Biochemist: Which surface does this 70-residue minibinder cover? The target is a Phage-Barnase-EndoU-ColicinE5/D-RelE like nuclease 3 domain-containing protein from Candidatus Nomurabacteria, possibly just one domain of it.

Target: MKENSNFYVDENLKLKEYLEKAKTLYIKNNEIYCPYFQQKITLNSDGFNHLQFKPNRMPRNISAQIRKLSLLKRALEIIPKIGTLQEYRTRIEKVGKKGNDNFFKTKNVQYWGFHAILQDKKNKIIIVLKQIGDGKIIFWSVMADSKQKLYKDGIEEE

Starting binder: EEKIFRFKFYQDIEKNEYYGERELTSPDPENPEFIKLKKLFEEAAKSKDQKLFKEFLKKFEEYVKKELSQ

Structural biologist: It covers the target's strands around Q86–T90 and H115–I117, plus nearby loops. The binder's first two strands pair with these through backbone hydrogen bonds, while its second helix rests against target T84, L85 and Y88. All structures and binding outcomes here are computed, not measured.

Biochemist: We compare each candidate with the best design so far, the reference. What does the binder substitution E2→Y do?

Structural biologist: Predicted affinity is essentially unchanged, so the reference stays. E2, in the binder's opening loop, forms a salt bridge with target R89 and packs against R91. Tyrosine gives up the bridge, but hydrogen-bonds to R91 and spreads over target R89–R91, Y111 and I155. The extra packing may just offset the lost charge pair.

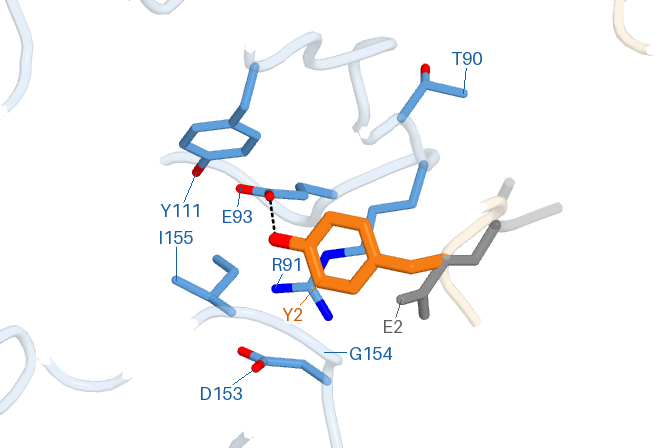
E2→Y near target T90, R91, Y111 and I155, with the old side chain gray, the new one orange and target residues blue. Each close-up shows one of several predicted models, with close polar atoms joined by dashes; the discussion ignores those that don't recur across predictions.

Biochemist: What about R6→Q with I13→L?

Structural biologist: The candidate ranks worse and has no reliable pose. R6, on the first strand, forms a salt bridge with target E87 that glutamine cannot make. Loop residue I13 nestles against target I78, K81, A116 and L118, where leucine's different branching might fit less well. Either could be responsible.

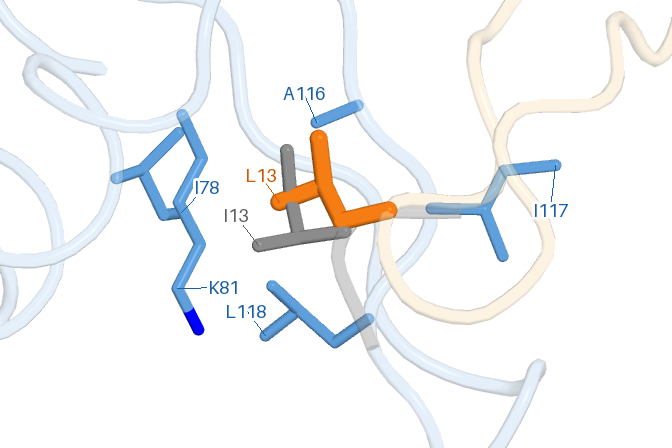
I13→L beside target I78, K81, A116 and L118.

Biochemist: And F7→H with Y18→F?

Structural biologist: The modelled interface improves greatly, making this the reference. On the first strand, F7 offered only backbone pairing with target Q86. Histidine keeps that, packs against Q86 and hydrogen-bonds to the backbone of target L85, so a polar ring seems suited to this strand edge. Position 18, on the third strand, touches target T84 with either side chain. Binder F9 also trades its packing on target T84 and Q86 for a backbone hydrogen bond to Q86. Neither substitution can be credited alone.

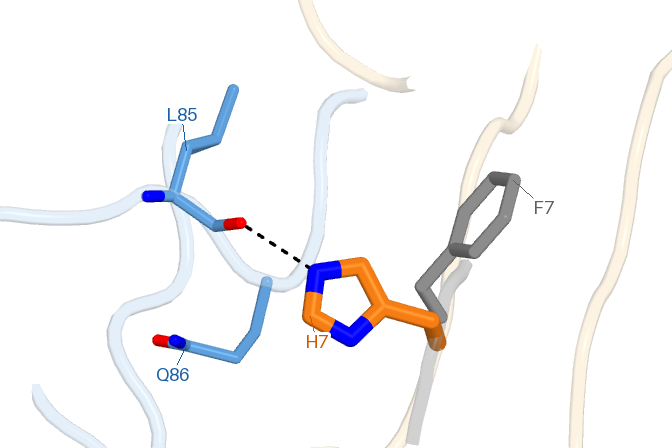
F7→H with target L85 and Q86.

Biochemist: How does E2→F with R6→L fare?

Structural biologist: Predicted affinity falls sharply, and the binder cannot be placed with confidence. Hydrophobic side chains replace the charges that paired with target R89 and E87. Since tyrosine was tolerated at position 2, I suspect the loss of R6 more, though this pair cannot establish that.

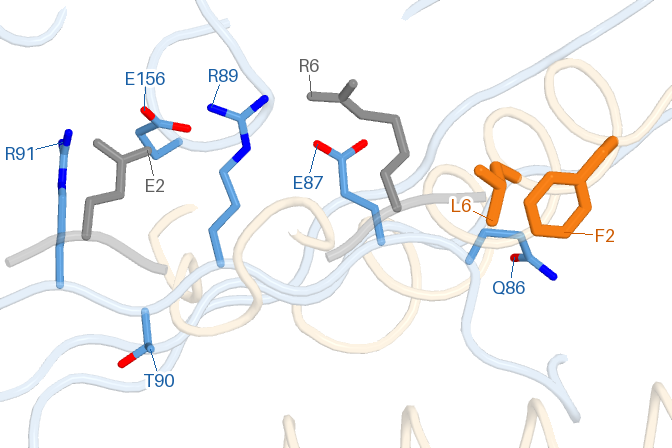
E2→F and R6→L overlaid on the reference pose, near target E87, R89 and R91.

Biochemist: What happens with D12→Y and L57→I?

Structural biologist: They are predicted to impair binding severely, leaving no dependable pose. D12, on the second strand, only grazes target I117, while L57, on the second helix, rests on target T84. Isoleucine's branching near the backbone suits helices less well, but the tyrosine could equally be responsible.

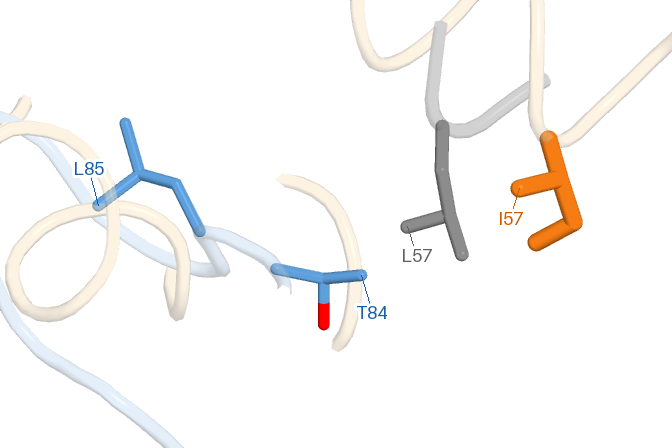
L57→I overlaid on the reference pose, beside target T84 and L85.

Biochemist: What does F9→S do?

Structural biologist: It ranks far worse, without a credible pose. This second-strand residue hydrogen-bonds to target Q86 through its backbone, which serine could also do, so the contacts don't explain the result. The ring may support the binder's own fold.

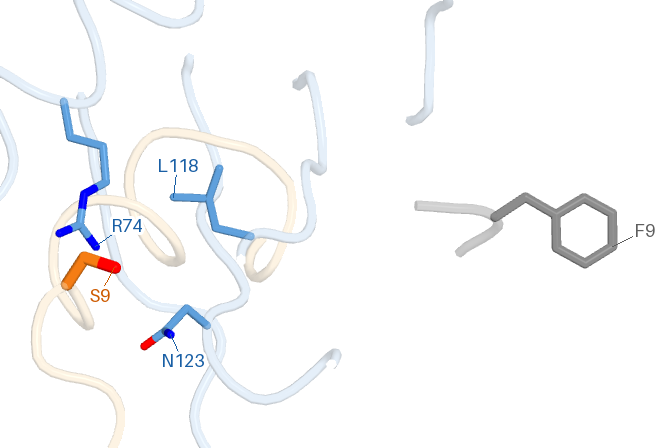
F9→S overlaid on the reference pose, with target R74, L118 and N123.

Biochemist: How about K8→R with L68→I?

Structural biologist: Predicted affinity rises, and both are carried forward. In the outgoing reference, K8, in the loop between the first two strands, merely brushes target H115 and D145. Arginine forms a salt bridge with D145, perhaps helped by its reach and broad charged tip. Position 68, on the second helix, stays against target Y88, while binder I13 loses its backbone bond to target I117. The bridge is a plausible cause, but it is not isolated.

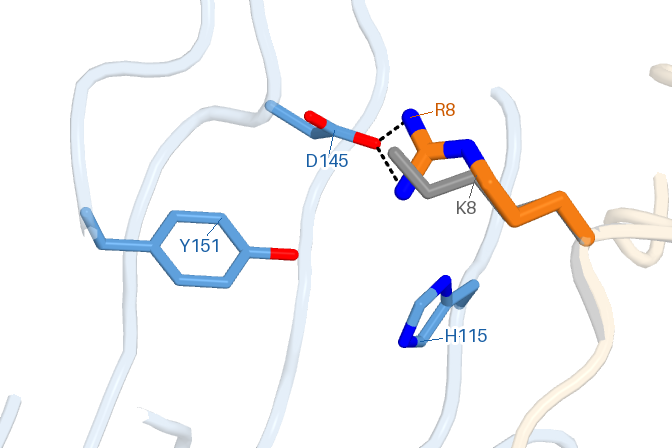
K8→R near target H115, D145 and Y151.

Biochemist: And Q11→D with E61→Q?

Structural biologist: The modelled interface deteriorates badly, and no pose is trustworthy. Q11, on the second strand, hydrogen-bonds to the backbone of target K81 and G83, while its own backbone pairs with H115 and I117. Aspartate is shorter and lacks the amide donor. E61, on the second helix, contacts target Y36 and L85, so two separate patches are altered at once.

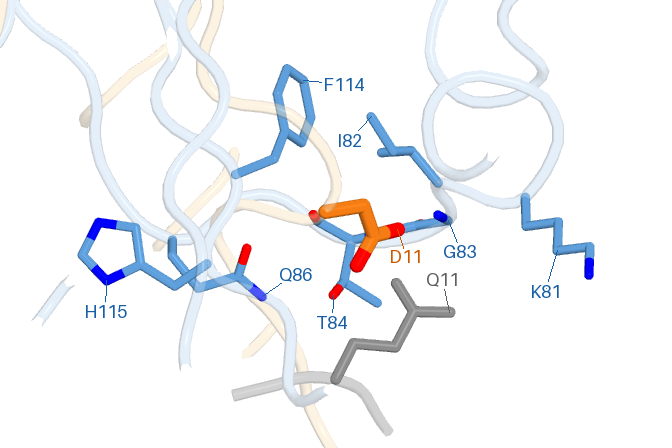
Q11→D overlaid on the reference pose, near target K81, G83 and H115.

Biochemist: What does F9→S do with R8 and I68 present?

Structural biologist: It is again expected to reduce affinity greatly, with no convincing placement. F9 still shows only its backbone bond to target Q86, and the neighbouring arginine does not compensate for losing the ring.

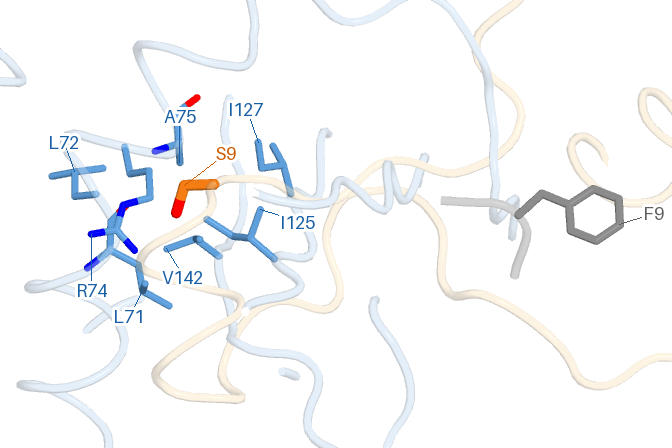
F9→S overlaid on the reference pose, with target L71, R74, I125 and I127.

Biochemist: What about E2→D?

Structural biologist: It is expected to enhance affinity and becomes the reference. E2 had been packing against target R91 and lying near the like-charged E156, without its original salt bridge. Aspartate keeps the packing, bridges to target R89 and is no longer close to E156. The shorter acid probably finds the attraction with less repulsion.

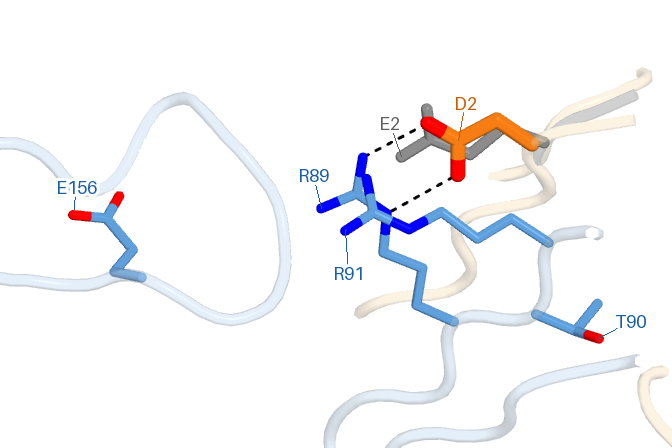
E2→D among target R89, R91 and E156.

Biochemist: And D12→Y by itself?

Structural biologist: The candidate ranks far worse and lacks a reliable pose, so tyrosine does harm without L57→I. D12 makes only glancing contact with target I117 and K121, which explains little. A bulky ring might crowd the interface or disturb the adjoining binder loop.

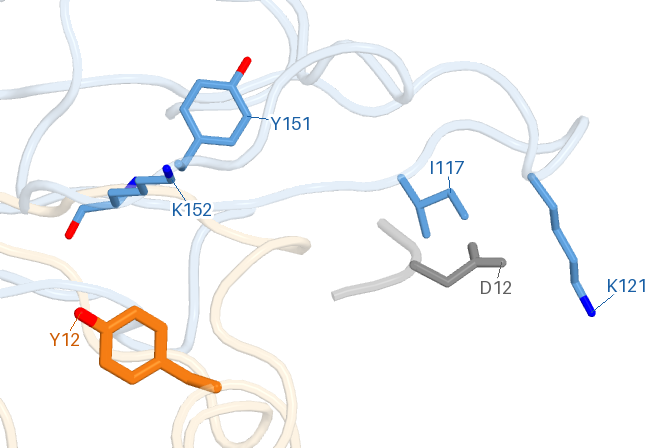
D12→Y overlaid on the reference pose, near target I117, K121 and Y151.

Biochemist: How does E61→Q do alone?

Structural biologist: Predicted affinity falls. Glutamate packs against target Y36 and L85 and hydrogen-bonds to the L85 backbone, whereas glutamine keeps only Y36. The acid may seat the helix more snugly against this target loop.

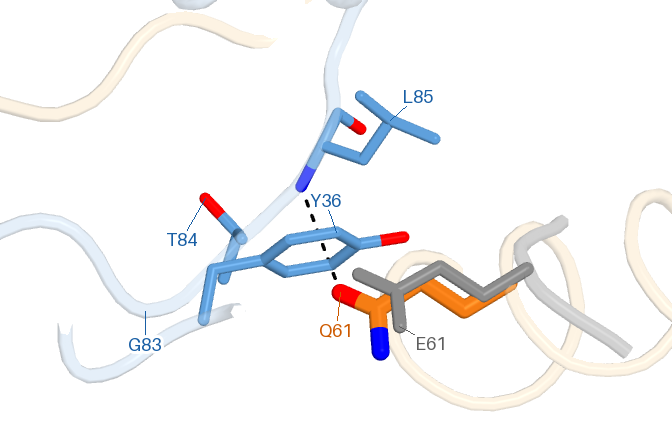
E61→Q beside target Y36 and L85.

Biochemist: What comes of D2→S with H7→A?

Structural biologist: The modelled interface deteriorates markedly. Serine still touches target R91 but loses the bridge to R89. Alanine retains backbone pairing with target Q86, but loses histidine's packing there and its bond to L85. Binder E61 also lets go of L85 and hydrogen-bonds to target Y36, while binder F9 swaps its backbone bond for packing. The damage could come from either substitution or both.

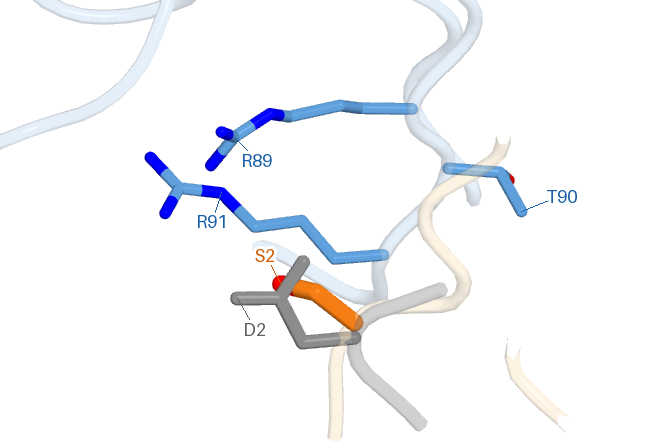
D2→S near target R89, T90 and R91.

Biochemist: And Q11→D together with D12→Y?

Structural biologist: The pair ranks far worse, with no pose to trust. It alters the stretch that hydrogen-bonds to target G83, H115 and I117. D12→Y was very damaging alone, so this says little about position 11.

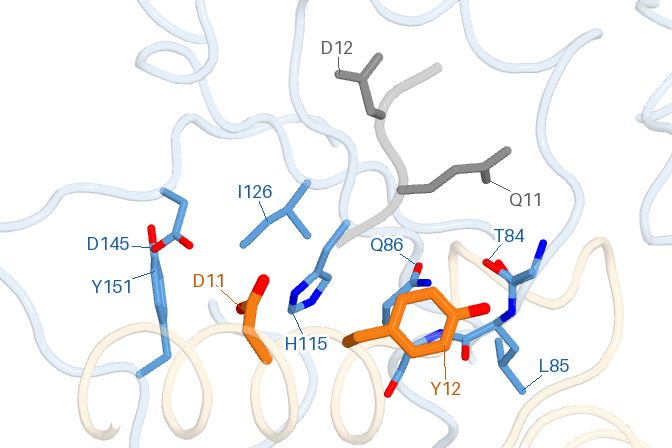
Q11→D and D12→Y overlaid on the reference pose, with target T84, Q86, H115 and D145.

Biochemist: Then what does Q11→D do alone?

Structural biologist: It too is predicted to impair binding severely, and the placement is uncertain. Glutamine can donate a hydrogen bond to the backbone of target G83. Aspartate probably falls short and puts a negative charge near backbone oxygens, which could unsettle the strand pairing.

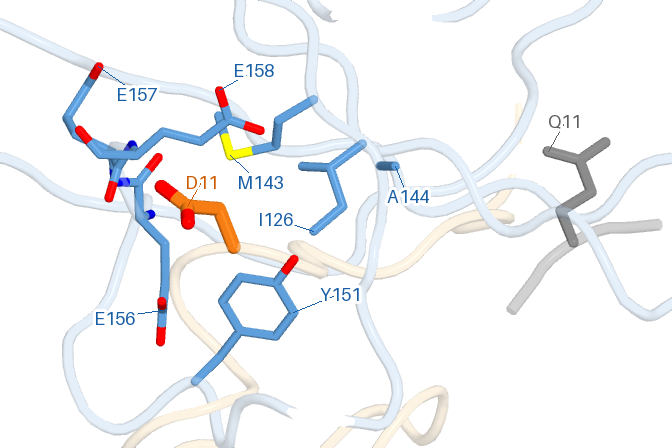
Q11→D overlaid on the reference pose, with target I126, M143 and Y151.

Biochemist: What about F9→S now that D2 is present?

Structural biologist: Predicted affinity falls steeply once more, without a dependable pose. The same result in three backgrounds suggests that the ring has a structural role beyond F9's backbone bond to target Q86.

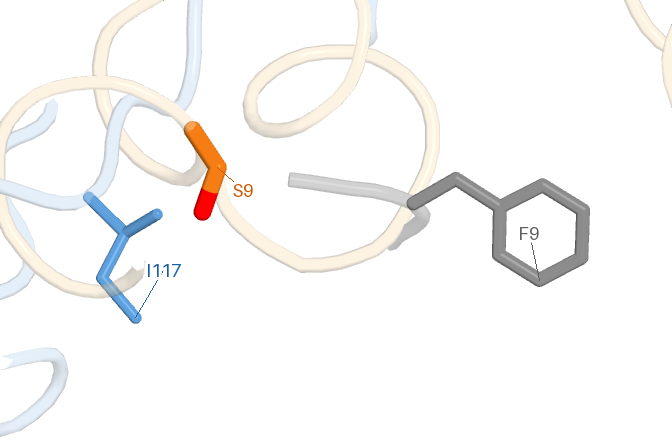
F9→S overlaid on the reference pose, with target I117.

Biochemist: How does K15→E fare?

Structural biologist: It ranks far worse, and no convincing pose emerges. Loop residue K15 lies near target K121, so reversing its charge looks attractive, and the contacts don't explain the outcome. Glutamate might be repelled by target D120 or by binder E14 next door.

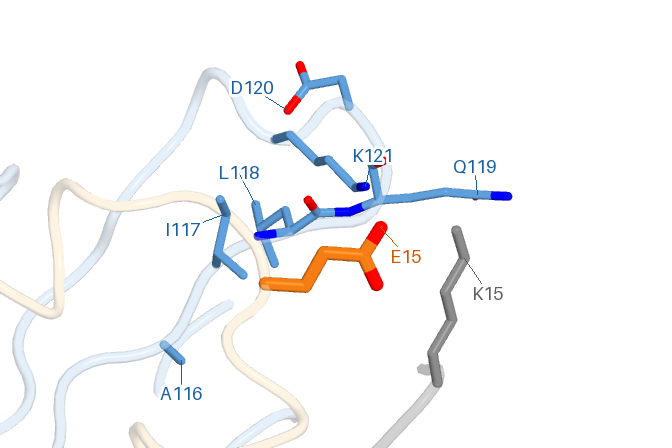
K15→E overlaid on the reference pose, near target Q119, D120 and K121.

Biochemist: And S26→G with E61→Q?

Structural biologist: They are expected to reduce affinity greatly. Loop position 26 has no lasting target contact either way. Q61 keeps both Y36 and the hydrogen bond to target L85 this time, but again loses the L85 packing, and binder F9 loses its bond to target Q86. The drop exceeds that of E61→Q alone, perhaps because glycine loosens the binder.

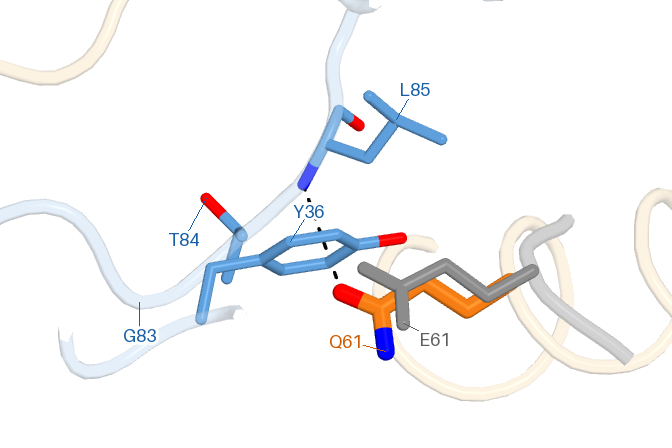
E61→Q near target Y36, T84 and L85.

Biochemist: What about D2→E with K36→E?

Structural biologist: The candidate ranks worse. E2 keeps the bridge to target R89 and the contact with R91, but again approaches target E156, consistent with repulsion of the longer acid. Binder position 36, on the first helix, makes no persistent target contact, though its charge reversal could contribute indirectly.

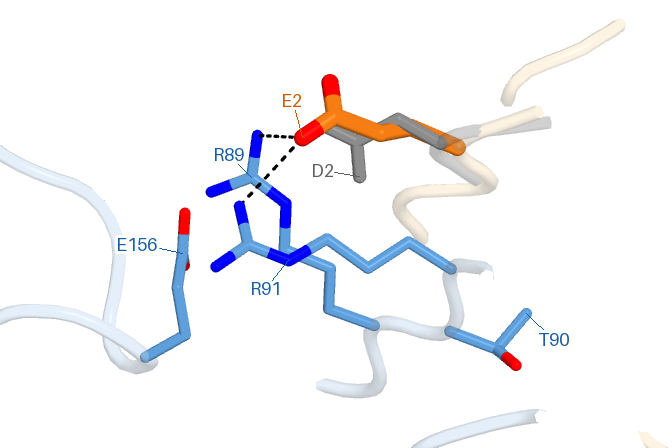
D2→E among target R89, R91 and E156.

Biochemist: Which design is best overall?

Structural biologist: The one carrying E2→D, F7→H, K8→R, Y18→F and L68→I. It ranks far better than the start, and its interface is predicted with confidence.

Final binder: EDKIFRHRFYQDIEKNEFYGERELTSPDPENPEFIKLKKLFEEAAKSKDQKLFKEFLKKFEEYVKKEISQ

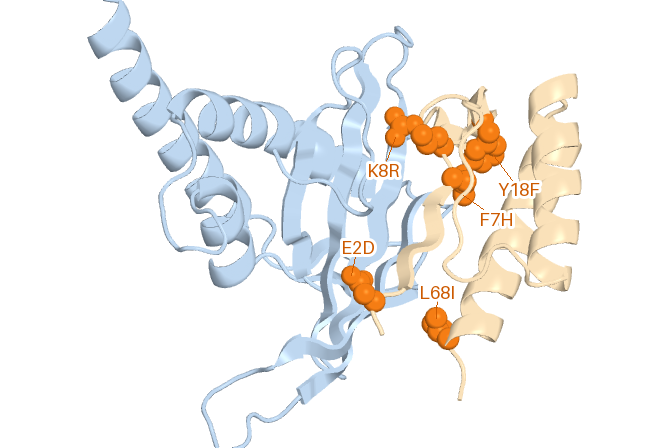
The final complex, with the target pale blue, the binder pale orange and side chains that differ from the start as orange spheres.

Biochemist: So what does this target want from a binder?

Structural biologist: The predictions favor backbone pairing along target Q86–T90 and H115–I117, supported by well-placed polar side chains. That means a short acid at binder position 2 for target R89, and glutamine at 11 for the G83 backbone. Arginines at 6 and 8 meet target E87 and D145, and histidine at 7 reaches L85, although those positions were only changed in pairs.

Around this, the best model packs binder Y10 against target H115 and I117, and I13 against I78 and A116. Hydrophobic binder residues 18, 57, 60, 64 and 68 cover target T84, L85 and Y88, with glutamate preferred at 61 beside Y36 and L85.

The predictions argue against serine at binder position 9, aspartate at 11, tyrosine at 12 and glutamate at 15. They favor keeping F9, D12 and K15, even though their contacts with the target look minor or unfavorable.